Scientist: A tyrosine stands out at this site on the target, an endolysin, with its ring on a strand near an arginine and an isoleucine. The binder is a 71-residue minibinder.

The target is: MQINSDGISLIKSFEGTRLQAYQDIKGVWTIGTGTTVYPNGQYVKQGDSITQDQATQYLTYDMQRFVNSVNSLVKVTLNQNQFNALVSLVYNIGATAFANSTLLKKLNAGDYQGAKAQFTAWSYSGGQYSKGLNNRRLKEQQLFGA

The starting binder is: EELDFDAIGPALRAELADAYAAGPEAFEAFIAEAANDPGYSSFDRLFLRELLRRYRAGGITFEELGRRIYR

Backbone model:
């Protein structure tokens, strides 16, 4: 399956977009919607500038590894809403965390409701509740069940 | 230098508007909490940290924030 424009819009709603390169909290040069490496393999550098269309193109490109992870790890049928929600989740938590999740285990057992309920299990960072993570999880959960 | 309220995530922008509507104390509490919340992007957290610094220093007033949030 492939992420569609609804899934891309969901991710953009969480991440925002910058057209001028900036350094993130860790000092990594970043542009667009979280892009640090361009599709050609070159790193974002100081002084880089892009258009809005380029930012969308780069985000779509960056998403493909997460699309591939969902397609590889999920062994049951998904509708488009479920697929988009899972790609957004995997983008945020990473493929390794998803691969080892109770969510994926329940989903691959055919327990779609149990999988839906597991989205909010990913509302913690370092054992502490995160309102920001929970807000993302609830929107992804709602999309999954739509 | 100048805070760009259009560069932050749309979800964060909507939450800022909700926090603003709840009043100046609720607004400050929200941005202080969100500025260190990994559920927001790195850019959004950097934005919120600078906003909080200016707000606490009196460099941007609650009234000015309304004009920037509700453009």
């Amino acid at each position: 399956m492939q992420i569609n424009s609804d899934g891309i819009s969901l991710i953009k709603s969480f991440e925002g977009t910058r057209l001028q390169a900036y350094q993130d909290i860790k000092g990594v040069w970043t542009i667009g919607t979280g892009t640090t490496v361009y599709p050609n393999g070159q790193y974002v550098k100081q002084g880089d500038s892009i258009t809005q269309d380029q930012a969308t193109q780069y985000l779509t490109y960056d998403m493909q590894r997460f699309v591939n992870s969902v397609n590889s790890l999920v062994k049951v049928t998904l509708n488009q809403n479920q697929f988009n929600a899972l790609v957004s989740l995997v983008y945020n938590i990473g493929a390794t965390a998803f691969a080892n999740s109770t969510l994926l285990k329940k989903l691959n057992a055919g327990d779609y409701q149990g999988a839906k309920a597991q989205f909010t299990a990913w509302s913690y960072s370092g054992g502490q509740y995160s309102k920001g993570l929970n807000n993302r999880r609830l929107k992804e959960q709602q999309l999954f069940g739509a | 230098e100048e805070l760009d309220f259009d560069a932050i995530g749309p979800a964060l922008r909507a939450e800022l508007a909700d926090a603003y509507a709840a009043g100046p104390e609720a607004f400050e509490a929200f941005i202080a909490e969100a500025a260190n919340d990994p559920g927001y992007s790195s850019f959004d957290r950097l934005f919120l940290r600078e906003l909080l610094r200016r707000y606490r220093a009196g460099g941007i007033t609650f009234e000015e924030l309304g004009r920037r949030i509700y453009r």

Colleague: All the structures and outcomes here come from computation, not measurement. The starting binder is our template, and any mutant that improves on the template replaces it.

Scientist: Does G9F strengthen binding?

Colleague: No, predicted binding gets weaker. The binder's loop residue Gly9 only grazes the target's Ser13, Glu15 and Gly16, and the mutant has no reliable placement. There may be too little room for a ring.

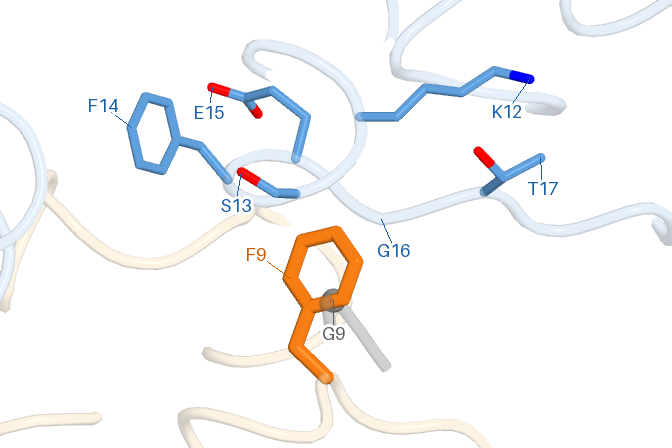
G9F near target residues Lys12 to Thr17, with the old side chain gray, the new one orange and the target's residues blue. In every panel, a dashed line is a polar contact in that particular model; the text goes by what most predictions agree on, which may be fewer bonds.

Scientist: Can you tell me whether A7Y+L46G damages the interface?

Colleague: Yes, predicted binding suffers. The binder's Ala7 rests on the target's Arg18, and its Leu46, in the third helix, on Asp24 and Ile25. The mutant's position is uncertain, and either the added bulk or the lost hydrophobic side chain could be responsible.

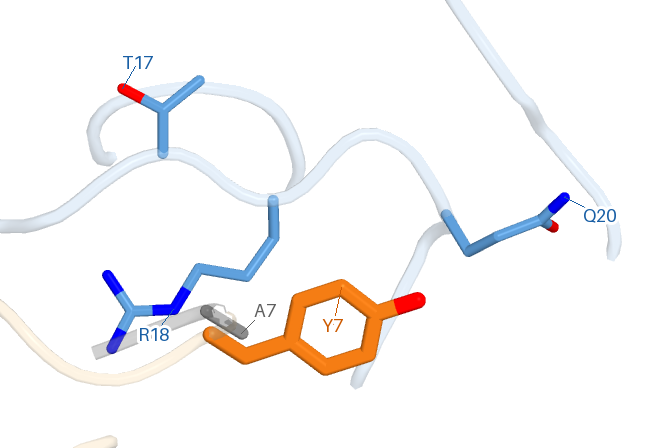
A7Y beside target residues Thr17, Arg18 and Gln20.

Scientist: Does G39Q hurt or help?

Colleague: It hurts badly in the prediction. The binder's Gly39 lies in a loop, brushing the target's Ser130, Gly132, Leu133 and Arg136. With glutamine, no clear pose emerges. Glycine probably allows a close approach or a bend that larger residues cannot manage.

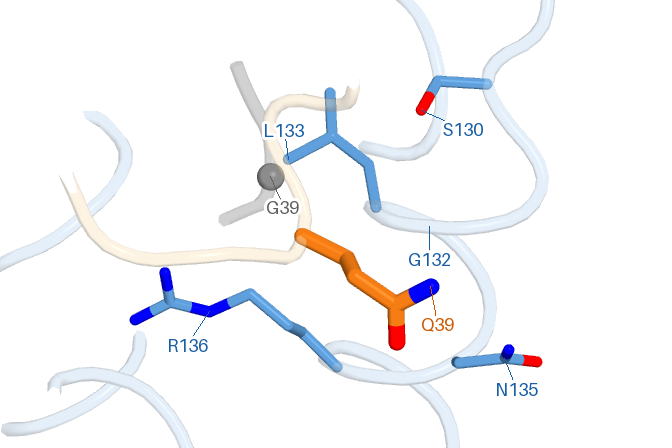
G39Q with target residues Ser130, Gly132, Leu133, Asn135 and Arg136.

Scientist: I need something at least as good as the template. Does P38T+S42H clear that bar?

Colleague: No, it is predicted to fall short. The binder's Pro38 leans on the target's Ser125, while its Ser42 touches Ile25 and hydrogen-bonds to that residue's backbone. The mutant cannot be placed with confidence. A looser loop or a crowded histidine might explain it.

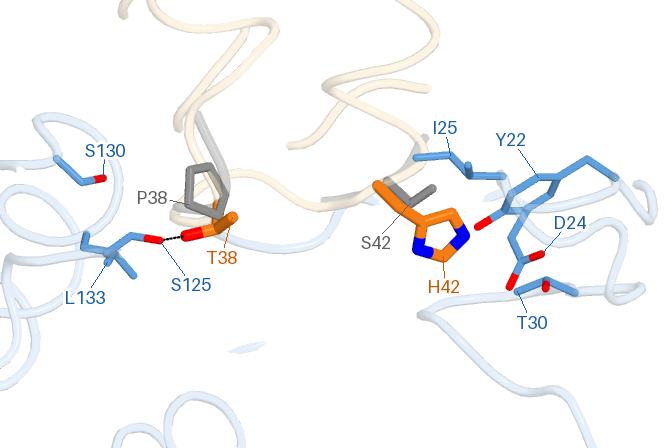
P38T+S42H among target residues including Asp24, Ile25, Ser125 and Ser130.

Scientist: Does P38L+S42A make binding stronger?

Colleague: No, modelled binding weakens, again without a trustworthy pose. Alanine cannot make serine's side-chain hydrogen bond, and leucine lacks proline's rigidity. Both mutants change both positions, so we cannot tell which matters.

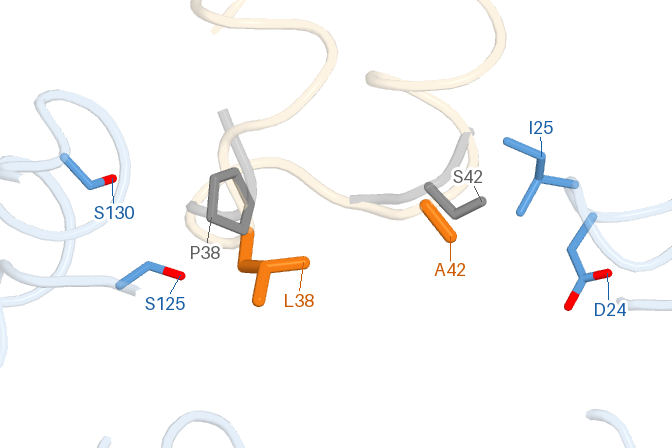
P38L+S42A with target residues Asp24, Ile25, Ser125 and Ser130.

Scientist: Would D37G harm the interface?

Colleague: Yes, predicted binding suffers greatly. The binder's Asp37 hydrogen-bonds to the target's Ser130 and the backbone of Gly132. Glycine has no carboxylate to accept those bonds, and the mutant finds no dependable pose, which suggests Asp37 anchors this loop.

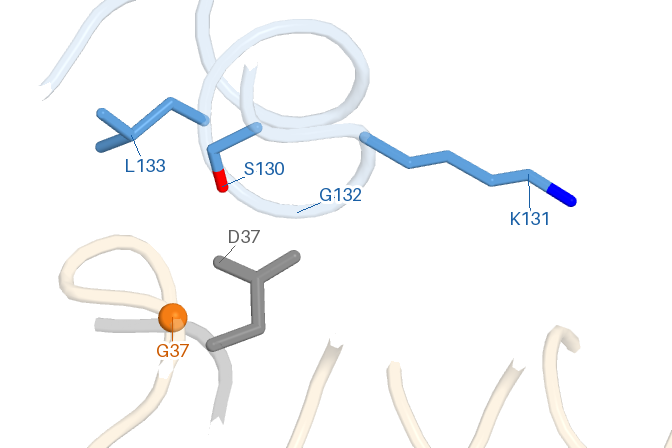
D37G beside target residues Ser130 to Leu133.

Scientist: Is R45Y a help or a hindrance?

Colleague: A hindrance, as modelled. The binder's Arg45, in the third helix, lies against the target's Ile25, and with tyrosine the pose becomes doubtful. A flexible chain may fit there better than a stiff ring.

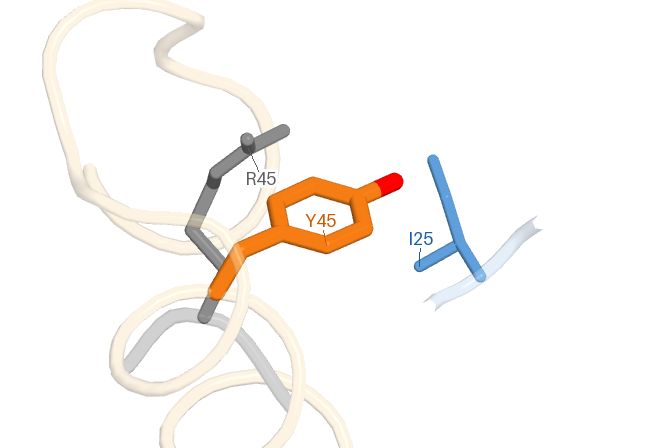
R45Y next to the target's Ile25.

Scientist: Is E15V at least as good as the template?

Colleague: Yes, it roughly matches it in the prediction. The binder's Glu15, in the first helix, hydrogen-bonds to the target's Asn135, which valine only skims. The binder's Pro38 gains contact with Leu133 and its Arg49 with Ile25, while its Ser42 stops packing on Ile25. The Asn135 bond seems dispensable, but without a gain the template stays.

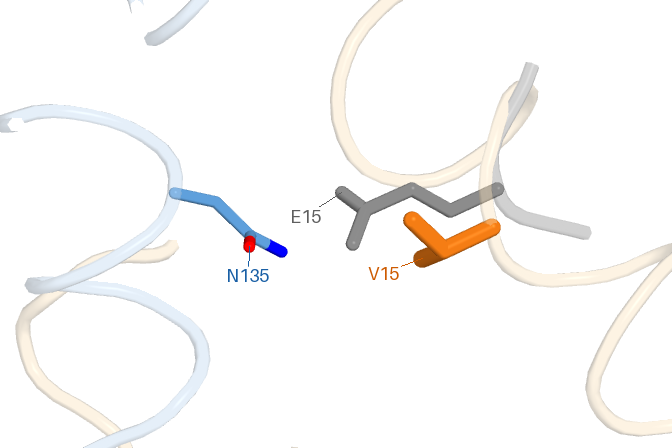
E15V next to the target's Asn135.

Scientist: Does L46F tighten binding?

Colleague: No, it is expected to weaken it. Leucine fits against the target's Asp24 and Ile25, whereas the phenylalanine mutant has no settled position. Both are hydrophobic, so shape or size is the likelier problem.

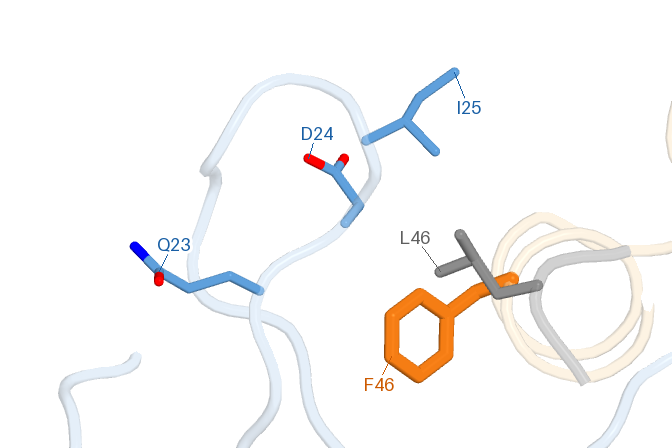
L46F with target residues Gln23, Asp24 and Ile25.

Scientist: Does I60L damage the interface?

Colleague: No, predicted binding holds about level. Neither side chain keeps contact with the target from this binder loop. The binder's Ala7 slips off the target's Arg18 at no apparent cost, and the template is unchanged.

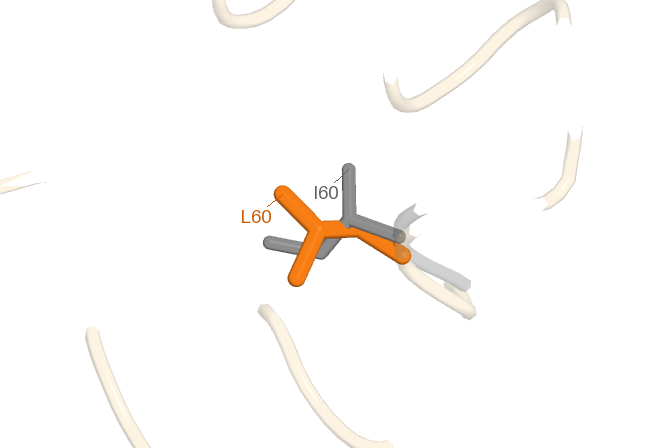
I60L, with no target residue close enough to be drawn.

Scientist: Tell me whether F43E hurts or helps.

Colleague: It hurts, and the predicted loss is large. The binder's Phe43, in the third helix, packs against the target's Arg18 and Tyr22, the tyrosine you pointed out. Glutamate leaves no convincing pose. A ring can lie against both arginine and tyrosine, and a negative charge apparently cannot replace that surface.

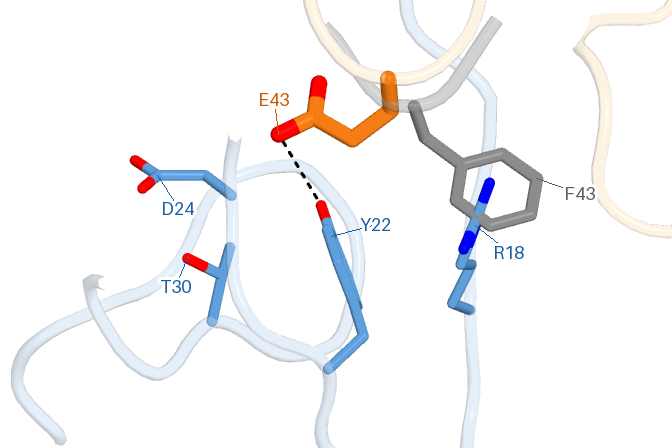
F43E with target residues Arg18, Tyr22, Asp24 and Thr30.

Scientist: Does D44Q meet the template's standard?

Colleague: Yes, and it is predicted to surpass it. The binder's Asp44, in the third helix, hardly reaches the target's Phe14. Glutamine hydrogen-bonds to that residue's backbone and packs on the target's Glu15, plausibly because it is longer, can donate a hydrogen bond and brings no negative charge near the glutamate.

The binder's Ser41 also gains a bond to that glutamate's backbone, and its Ala11 settles against Ser13. Its Ala7 trades packing on Arg18 for a backbone-to-backbone bond with Thr17. D44Q joins the template.

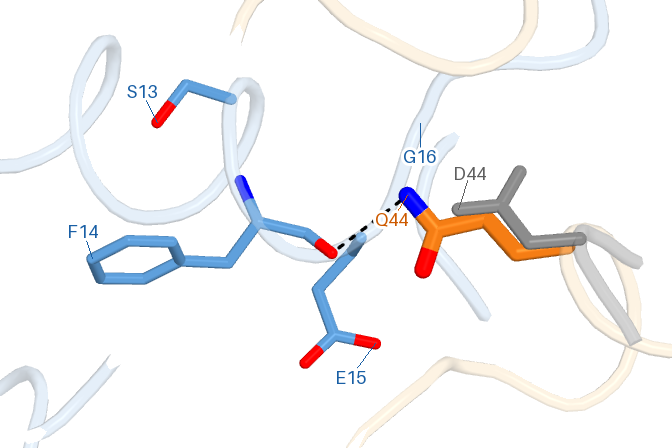
D44Q beside target residues Ser13 to Gly16.

Scientist: Does F30I+R45Y strengthen binding?

Colleague: No, computed binding is weaker. Binder position 30, in the second helix, makes no lasting target contact either way. Tyr45 packs on the target's Ile25 as arginine does, but the binder's Ser42 loses both its packing and its hydrogen bond there, while its Pro38 picks up Ser130. R45Y also does poorly alone, making it the likelier cause, though F30I could disturb the fold.

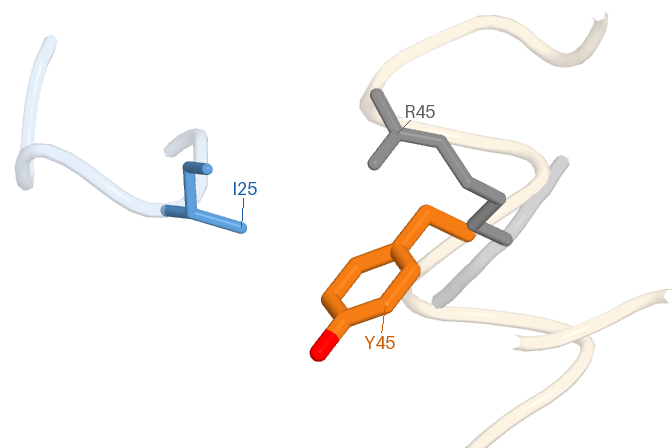
R45Y against the target's Ile25.

Scientist: Would A11F damage the interface?

Colleague: No, predicted binding benefits greatly. The binder's Ala11, in the first helix, touches the target's Ser13 and shares a backbone hydrogen bond with it. Phenylalanine gives up that bond but spreads across Leu10, Ser13, Phe14 and Lys139. The binder's Glu15 loses its bond to Asn135, and its Asp37 one to the Lys131 backbone. Covering this largely nonpolar patch seems to outweigh those losses, and A11F enters the template alongside D44Q.

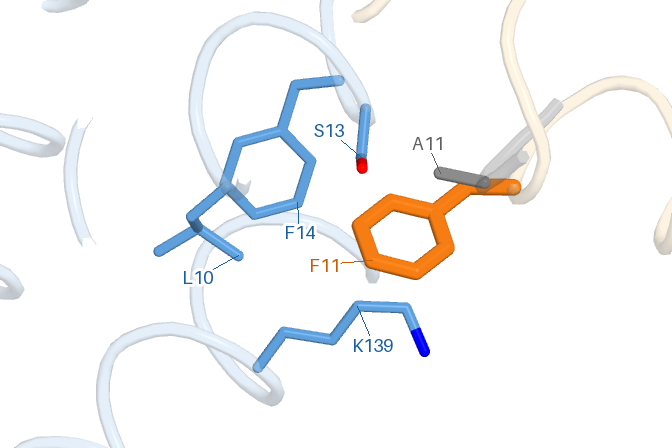
A11F with target residues Leu10, Ser13, Phe14 and Lys139.

Scientist: Does E2W+A22E hurt or help?

Colleague: It helps, according to the prediction. The binder's Glu2, in the opening loop, has no steady target contact, but tryptophan packs on the target's Arg18 and Tyr22. Binder position 22, in the first helix, stays clear of the target as alanine or glutamate. The new ring is the natural explanation, though neither swap is tested alone. Both go into the template.

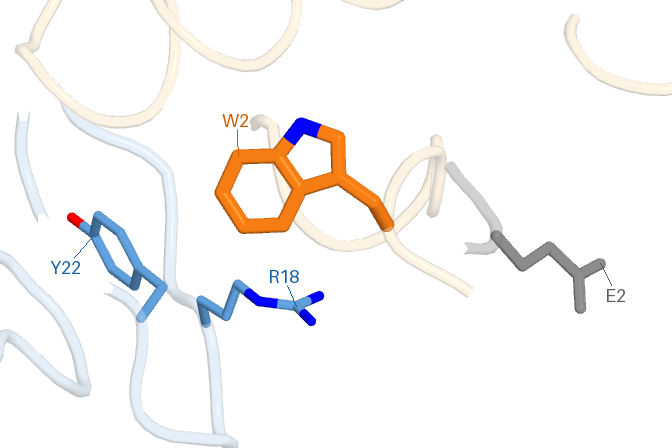
E2W with target residues Arg18 and Tyr22, the old binder laid onto the new pose.

Scientist: Is F43D at least the template's equal?

Colleague: No, it is predicted to fall far short. Aspartate still touches the target's Arg18 and Tyr22, as phenylalanine does, and even forms a salt bridge with Arg18, but the binder's Trp2 loses contact with Tyr22. As with glutamate, charge seems a poor substitute for the ring, which may also support Trp2.

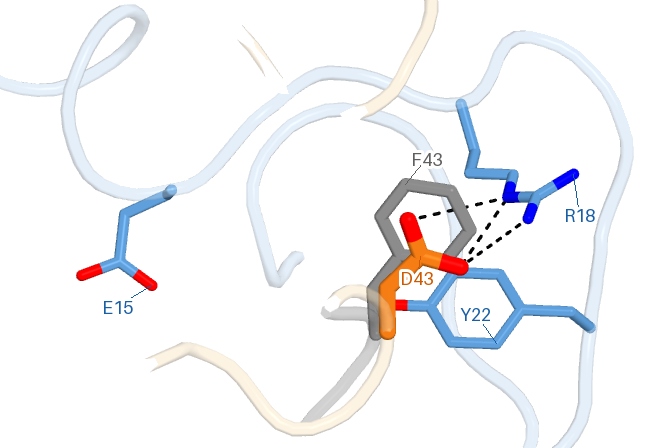
F43D with target residues Glu15, Arg18 and Tyr22.

Scientist: Which design is best overall?

Colleague: The one carrying E2W+A11F+A22E+D44Q, with a confidently modelled interface and far better predicted binding than the start.

Its sequence is: EWLDFDAIGPFLRAELADAYAEGPEAFEAFIAEAANDPGYSSFQRLFLRELLRRYRAGGITFEELGRRIYR

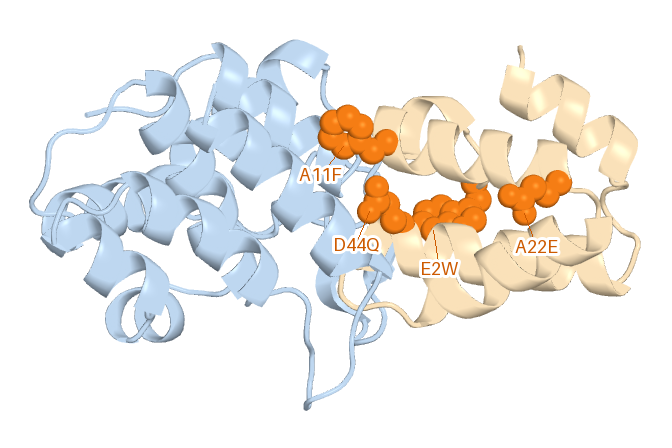
The whole final complex, with the target pale blue, the binder pale orange and the side chains that differ from the start as orange spheres.

Scientist: So what does this target want from a binder?

Colleague: The predictions favor aromatic rings on two patches: the binder's Phe11 over the target's Leu10, Ser13, Phe14 and Lys139, and its Phe43, probably aided by Trp2, against Arg18 and Tyr22. They favor polar side chains that reach the target's backbone, with Asp37 bonding to Gly132 as well as to Ser130, and Gln44 to Phe14. Leucine suits binder position 46, against Tyr22, Asp24 and Ile25.

They also favor keeping the binder's Gly9, Gly39 and Arg45, and avoiding rings at 9, 45 and 46, an acid at 43, or changes to Pro38 and Ser42 together.